A binder at this site on a TauD/TfdA family dioxygenase from Burkholderiales has to satisfy a chemically mixed surface. Aliphatic side chains that suit close packing lie among acids, bases and backbone groups, which give up water readily only if offered another partner. The binder here is a nanobody (VHH) of 113 residues. All complexes are models, and every binding outcome is a prediction drawn from them, not a measurement.

Target sequence: MSTSRKISEIAGELVSNGYVLLRRYLPCMRTDVALTKIGEIEAVDGLAVIQQLTPKKLLEATPNTYSGNFGMGEFPLHTDLAHWAKPPRYLALRCVKGRADVATLLYDGNTLIGELGINPLRMTVVQPRRPMKEEMPLLRLVERVEEVDVLRIRWDSIYIRPSTPISEKTFQRVIHFLSNVKPIEVVLLQPGDTLIIDNWRMLHGRSIVSIDANDRRVDRAYMRLIA

Starting nanobody: QVQLQESGGGLVQAGGSLRLSCAASGNPYALYSMGWYRQAPGKEREFVAAILGETRTYYADSVKGRFTISRDNAKNTVYLQMNSLKPEDTAVYYCASGGRQYWGQGTQVTVSS

Numbering runs sequentially along each chain, with no antibody scheme. Each mutant is made from and compared with the working design, the best so far, and its changes are kept only if it improves on that design. Changes are always in the binder, and the residues they contact are the target's.

## Mutant 1: Tyr29→Trp and Gly35→Leu

In CDR1, Tyr29 rests against the target's Asn110, Ile113, Ile118 and Leu151, while Gly35 only grazes Ser16. Computed binding goes down sharply with the two changes, and the model cannot place the mutant reliably. Both add bulk, so crowding is plausible, but neither can be singled out.

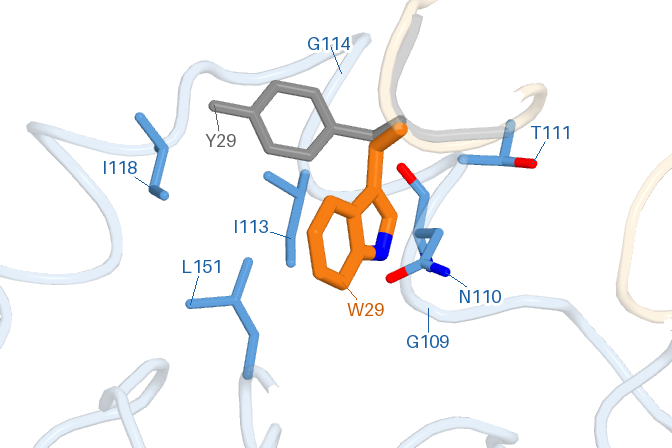
Tyr29→Trp overlaid on the earlier pose near Asn110, Ile113, Ile118 and Leu151, with the old side chain gray, the new one orange and target residues blue. In every panel, a dashed line is a polar contact in that particular model; the text counts only contacts that most of the models share.

## Mutant 2: Ser33→Asn

Ser33, in CDR1, hydrogen-bonds to the backbone of target Val15 and lies against Ser16, both in a helix. The change is predicted to be strongly deleterious, leaving no dependable binding geometry. In these surroundings, the longer amide may be unable to reproduce serine's short-range bond.

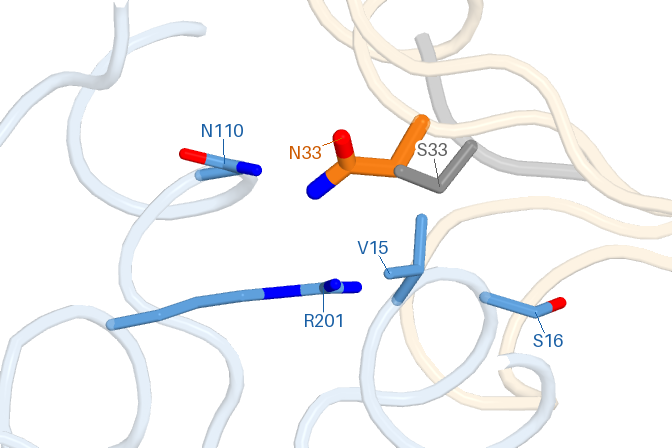
Ser33→Asn with target Val15, Ser16, Asn110 and Arg201.

## Mutant 3: Tyr29→Leu

This change puts a branched aliphatic group where the tyrosine ring meets Asn110, Ile113, Ile118 and Leu151. Predicted affinity is much lower, and the pose becomes uncertain. Leucine matches the mostly nonpolar patch in character, but perhaps not in reach or shape.

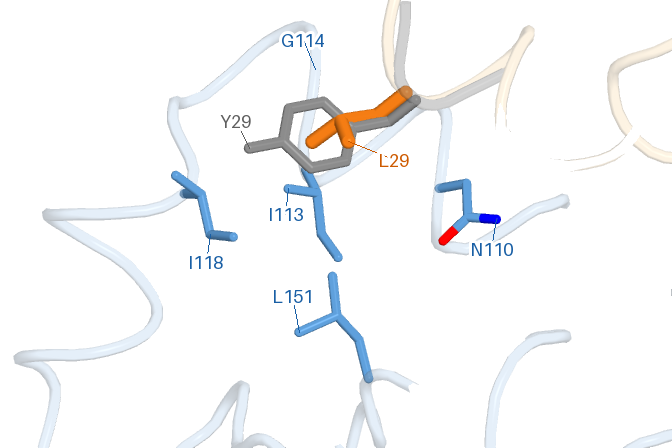
Tyr29→Leu with target Asn110, Ile113, Ile118 and Leu151.

## Mutant 4: Met34→His and Gln101→Val

Met34 in CDR1 makes marginal contact with target Ser16, and Gln101 in CDR3 leans on Tyr107 and Ile184. The pair is heavily disfavored by the calculation, which finds no convincing complex. Position 34 usually points into a nanobody's core, where histidine could disturb packing, though valine's shorter reach might also be responsible.

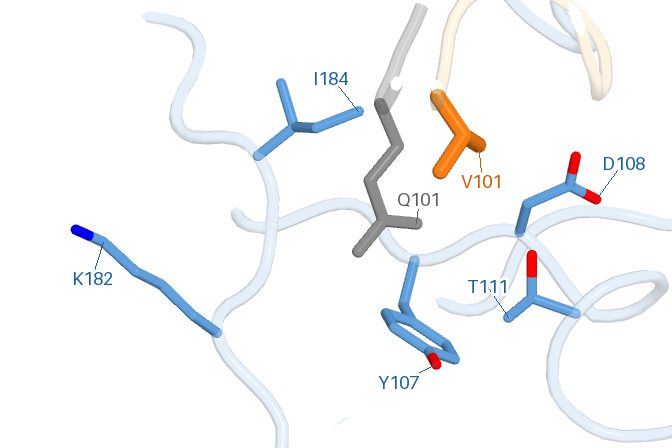
Gln101→Val overlaid on the earlier pose, with target Tyr107 and Ile184.

## Mutant 5: Tyr29→Asn

A small polar amide replaces the ring that covers Ile113, Ile118, Leu151 and Asn110. Computed binding falls steeply, with no trustworthy pose. Asparagine probably offers these aliphatic side chains too little surface to pack against.

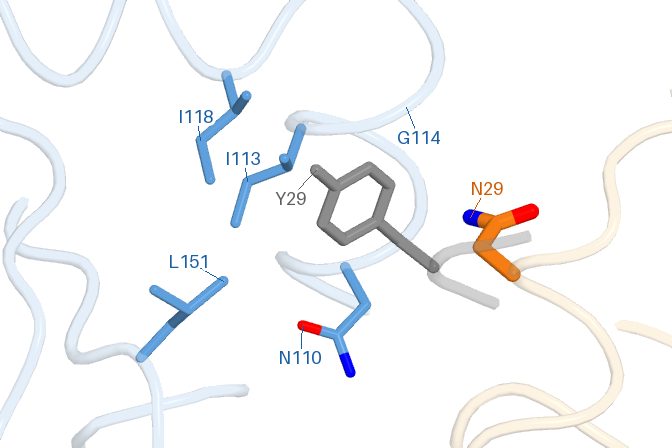
Tyr29→Asn overlaid on the earlier pose, with target Asn110, Ile113, Ile118 and Leu151.

## Mutant 6: Ser33→Glu and Gly98→Asp

Ser33 bonds to the target's Val15 backbone, and Gly98 in CDR3 sits at the edge of contact with Asp108 and Arg201. Introducing the two acids is computed to be very unfavorable, and the binder's placement is unresolved. Glutamate cannot donate a hydrogen bond as serine does, and aspartate could repel Asp108; either might account for the loss.

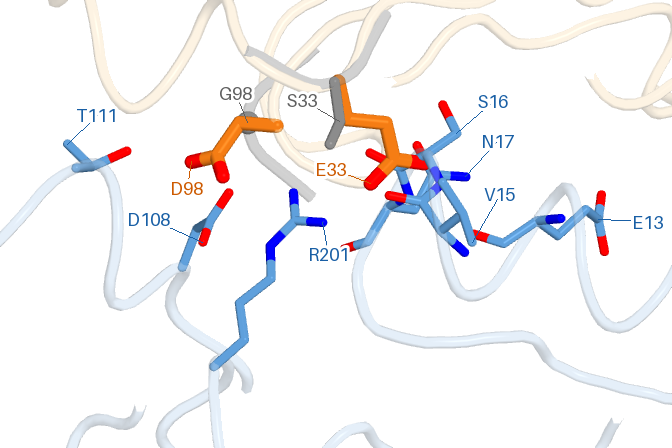
Ser33→Glu and Gly98→Asp overlaid on the earlier pose, with target Val15, Ser16, Asp108 and Arg201.

## Mutant 7: Asn27→Arg and Tyr58→Leu

Asn27 in CDR1 hydrogen-bonds to the backbone of target Thr111 and touches Gly114, while Tyr58 in CDR2 lies over Gly12 and Val15. Predicted affinity is far lower, and no clear pose emerges. Both original residues approach helical glycines, where a compact amide or flat ring may fit better than these replacements, but the two effects are not separated.

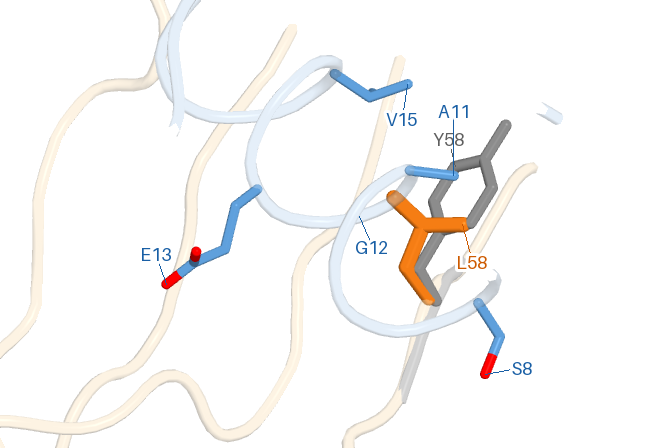
Tyr58→Leu overlaid on the earlier pose, with target Ala11, Gly12 and Val15.

## Mutant 8: Tyr102→His

Tyr102, at the end of CDR3, only brushes target Thr111. The change is predicted to be deleterious, though less severely than the preceding ones, and the modeled complex is unreliable. So faint a contact does not explain the result.

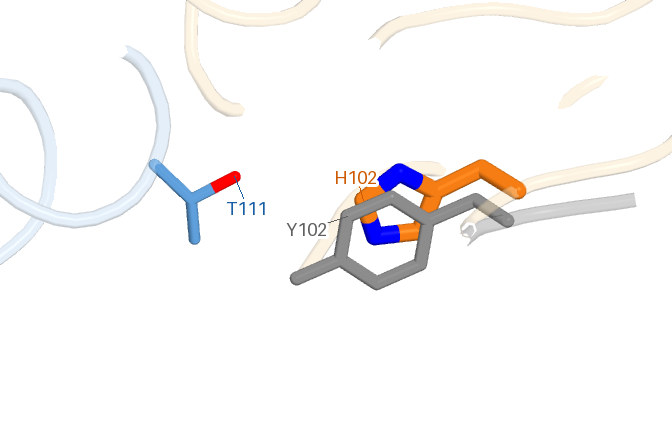
Tyr102→His with target Thr111.

## Mutant 9: Gly99→Asn

Gly99 in CDR3 uses its backbone to hydrogen-bond with the target's Tyr19 and Asp108. The calculation strongly disfavors asparagine here and settles on no firm arrangement. With the main chain so close to the target, there may be too little room for an amide side chain.

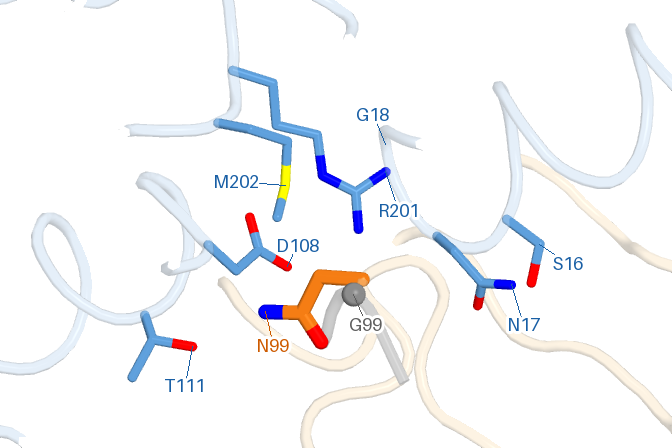
Gly99→Asn overlaid on the earlier pose, with target Asn17, Asp108, Arg201 and Met202.

## Mutant 10: Asn27→Asp and Ser33→Asn

These CDR1 positions both bond to target backbone, Asn27 at Thr111 and Ser33 at Val15. Computed binding goes down a long way, and the pose is doubtful. Asn33 alone already produces a large predicted loss, so little can be learned about Asp27 except that it does not compensate.

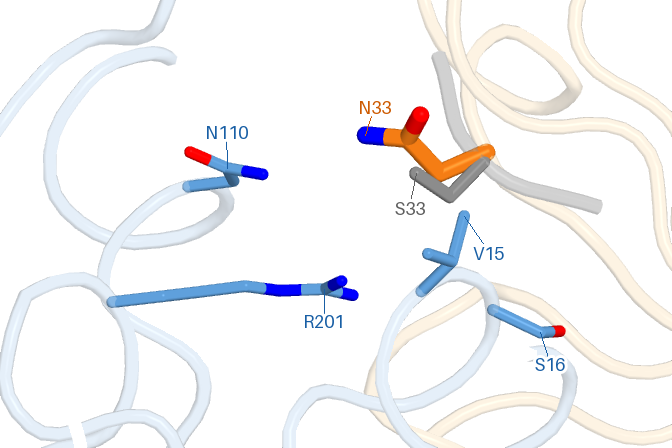
Ser33→Asn overlaid on the earlier pose, with target Val15, Ser16, Asn110 and Arg201.

## Mutant 11: Tyr29→Phe

Phenylalanine keeps the ring that contacts Asn110, Ile113, Ile118 and Leu151 and removes only the hydroxyl. This is computed to be highly unfavorable, again without a credible pose. The hydroxyl has no identified hydrogen bond to the target, so the contacts leave the loss unexplained. Together with the leucine and asparagine mutants, it suggests that the whole tyrosine side chain matters.

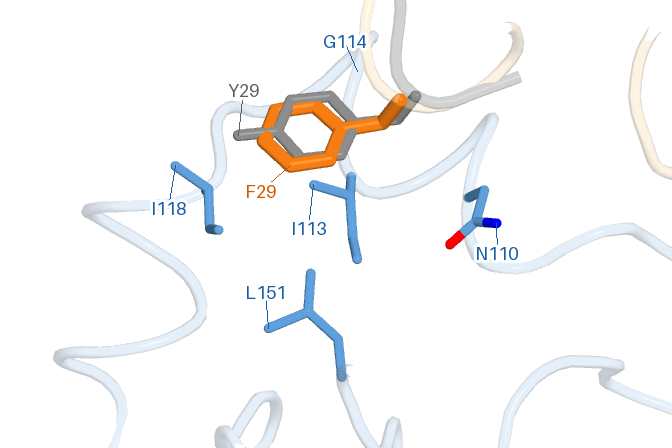
Tyr29→Phe with target Asn110, Ile113, Ile118 and Leu151.

## Mutant 12: Tyr29→Phe and Gly99→Leu

The change at the Ile113 and Ile118 patch is now paired with leucine at Gly99, whose backbone bonds to Tyr19 and Asp108. Predicted affinity is much lower, and the binding mode cannot be defined. Leucine may crowd CDR3, but Phe29 is enough to explain the result. The starting nanobody remains the working design.

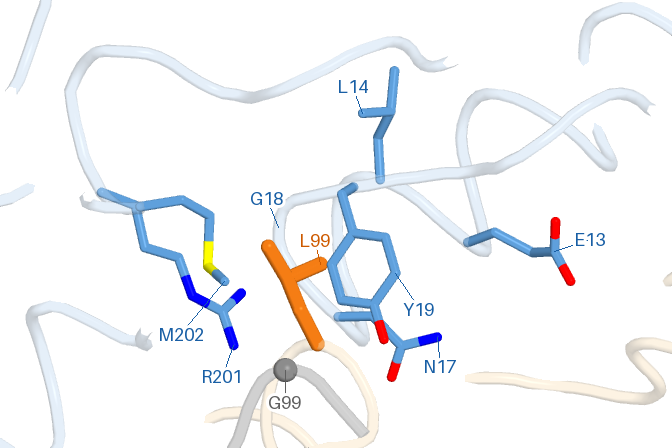
Gly99→Leu overlaid on the earlier pose, with target Asn17, Tyr19, Arg201 and Met202.

## Mutant 13: Ser33→Asn and Leu52→Glu

Ser33 bonds to the backbone of target Val15, and Leu52 in CDR2 packs against that same valine. Computed binding goes up sharply, and both changes enter the working design.

Glu52 forms a salt bridge with Arg89 and contacts Val15 and Val150, although the like-charged Asp198 is nearby. Asn33 hydrogen-bonds to Asn110 and lies against Arg201. Elsewhere in CDR1, Asn27 gains a bond to the Asn110 backbone, Tyr29 loses contact with Asn110, and Tyr32 bonds to Arg144 and packs on Leu151. Since Asn33 alone is disfavored, the salt bridge plausibly secures a shifted pose in which the amide finds partners. Whether Glu52 needs Asn33 is untested.

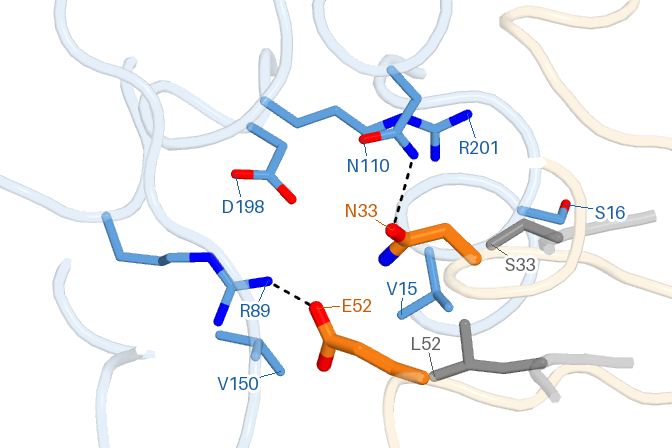
Ser33→Asn and Leu52→Glu with target Val15, Arg89, Asn110, Val150, Asp198 and Arg201.

## Mutant 14: Tyr32→His and Gly35→Asp

Tyr32 now hydrogen-bonds to target Arg144 and the Asp149 backbone while covering Val150 and Leu151; Gly35 scarcely reaches Ser16. The mutant is predicted to be severely deleterious and has no well-defined pose. Histidine may be too short to span tyrosine's partners, or aspartate may bury a charge where space is scarce.

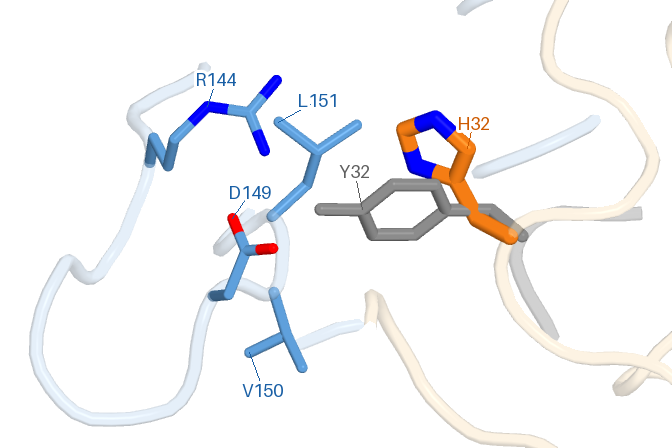
Tyr32→His overlaid on the earlier pose, with target Arg144, Asp149, Val150 and Leu151.

## Mutant 15: Gly99→Ser

In the current working design, Gly99 has only glancing contacts with Ser16, Asn17, Tyr19, Asp108, Ile184 and Arg201. Serine is favored by the calculation and is carried forward.

Ser99 hydrogen-bonds to the Asn17 backbone and engages Asp108 through both side chain and main chain. Binder Tyr32 trades its Arg144 bond for one to the Leu151 backbone, Asn33 bonds to the Val15 backbone, and Ala50 meets Ser16. Glu52 leaves Val15, and Gly98 loses a backbone bond to Asp108. A small hydroxyl probably satisfies polar groups in a space too tight for asparagine or leucine, though those were tried in the starting design.

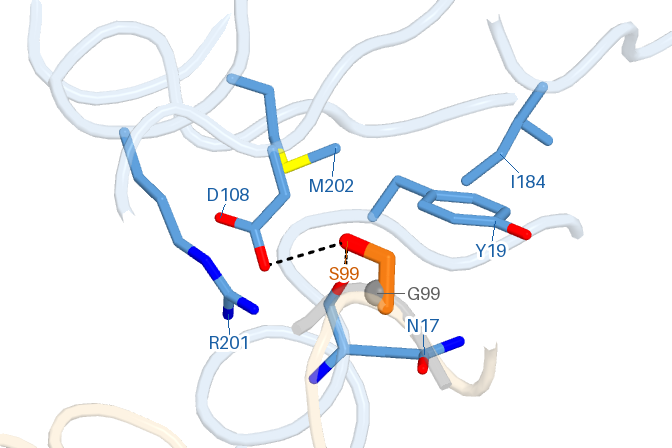
Gly99→Ser with target Asn17, Tyr19, Asp108 and Arg201.

## Mutant 16: Arg100→Gly

Arg100 in CDR3 forms a salt bridge with target Glu13, and both packs against Asn17 and bonds to it through the backbone. Predicted affinity is higher with glycine, which joins the working design.

The salt bridge disappears, but the backbone bond to Asn17 survives. Binder Gly35 gains a backbone bond to Ser16, and Ser99 packs against Asp108. Removing the long side chain may let the loop settle closer, outweighing the lost charge pair.

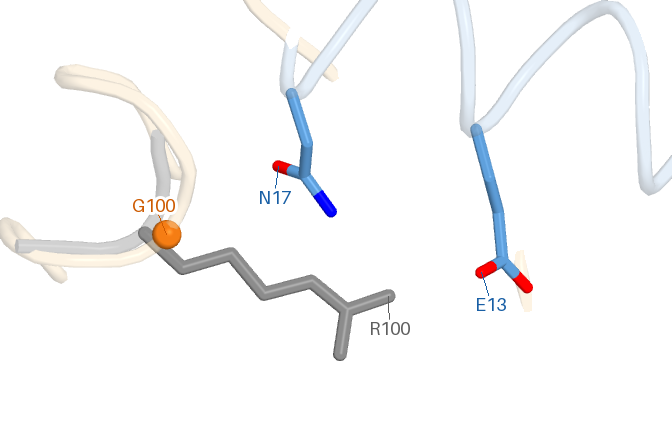
Arg100→Gly with target Glu13 and Asn17.

## Mutant 17: Glu52→Leu

This change restores the original leucine where Glu52 pairs with target Arg89, touches Val150 and sits near Asp198. Computed binding drops steeply, so Glu52 stays.

Leu52 keeps the Val150 contact but cannot form the salt bridge, and Tyr32 loses both its bond and its packing with Leu151. New contacts from binder Tyr37 to Glu13, Arg56 to the Val148 backbone and Ser99 to Asn17 do not make up the difference. This single change isolates the importance of Glu52, whose pairing with Arg89 likely helps position CDR1 as well.

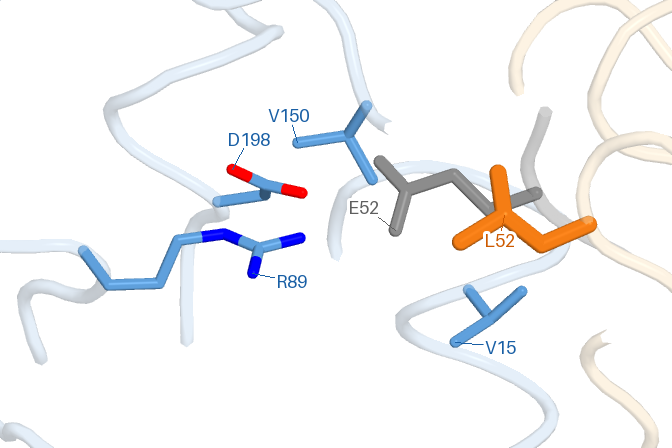
Glu52→Leu with target Val15, Arg89, Val150 and Asp198.

## The resulting design

The best design overall is mutant 16, carrying Ser33→Asn, Leu52→Glu, Gly99→Ser and Arg100→Gly. Its predicted affinity is far higher than that of the starting nanobody, and its interface is modeled with confidence.

Final nanobody: QVQLQESGGGLVQAGGSLRLSCAASGNPYALYNMGWYRQAPGKEREFVAAIEGETRTYYADSVKGRFTISRDNAKNTVYLQMNSLKPEDTAVYYCASGSGQYWGQGTQVTVSS

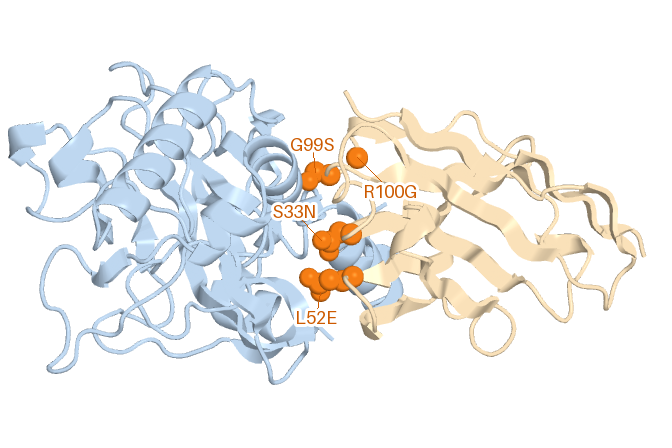
The whole final complex, with the target pale blue, the binder pale orange and side chains that differ from the start as orange spheres.

The predictions favor an acid at binder position 52, facing target Arg89. With it in place, Asn33 bridges Asn110 and the Val15 backbone. In CDR3 they favor small residues: serine at 99 to bond with Asn17 and Asp108, and glycine at 100, even at the cost of a salt bridge.

Tyrosine is preferred at 29, against Ile113 and Ile118. Tyr32 on Leu151, Asn27 at the Asn110 backbone, Gly35 at Ser16 and Tyr58 over Gly12 and Val15 also look worth keeping, although each was altered only alongside another change. Framework residues complete the modeled interface without having been tested: Phe47 covers Glu9, Gly12 and Glu13, Tyr37 bonds to Ser16, and Asp61 pairs with Lys6.

The calculations argue against replacing Tyr29, even with phenylalanine, against histidine at 102, against side chains larger than serine at 99, and against pairing Asn33 with leucine at 52. Overall, they favor retained tyrosines, a compact CDR3 and a carboxylate within reach of Arg89.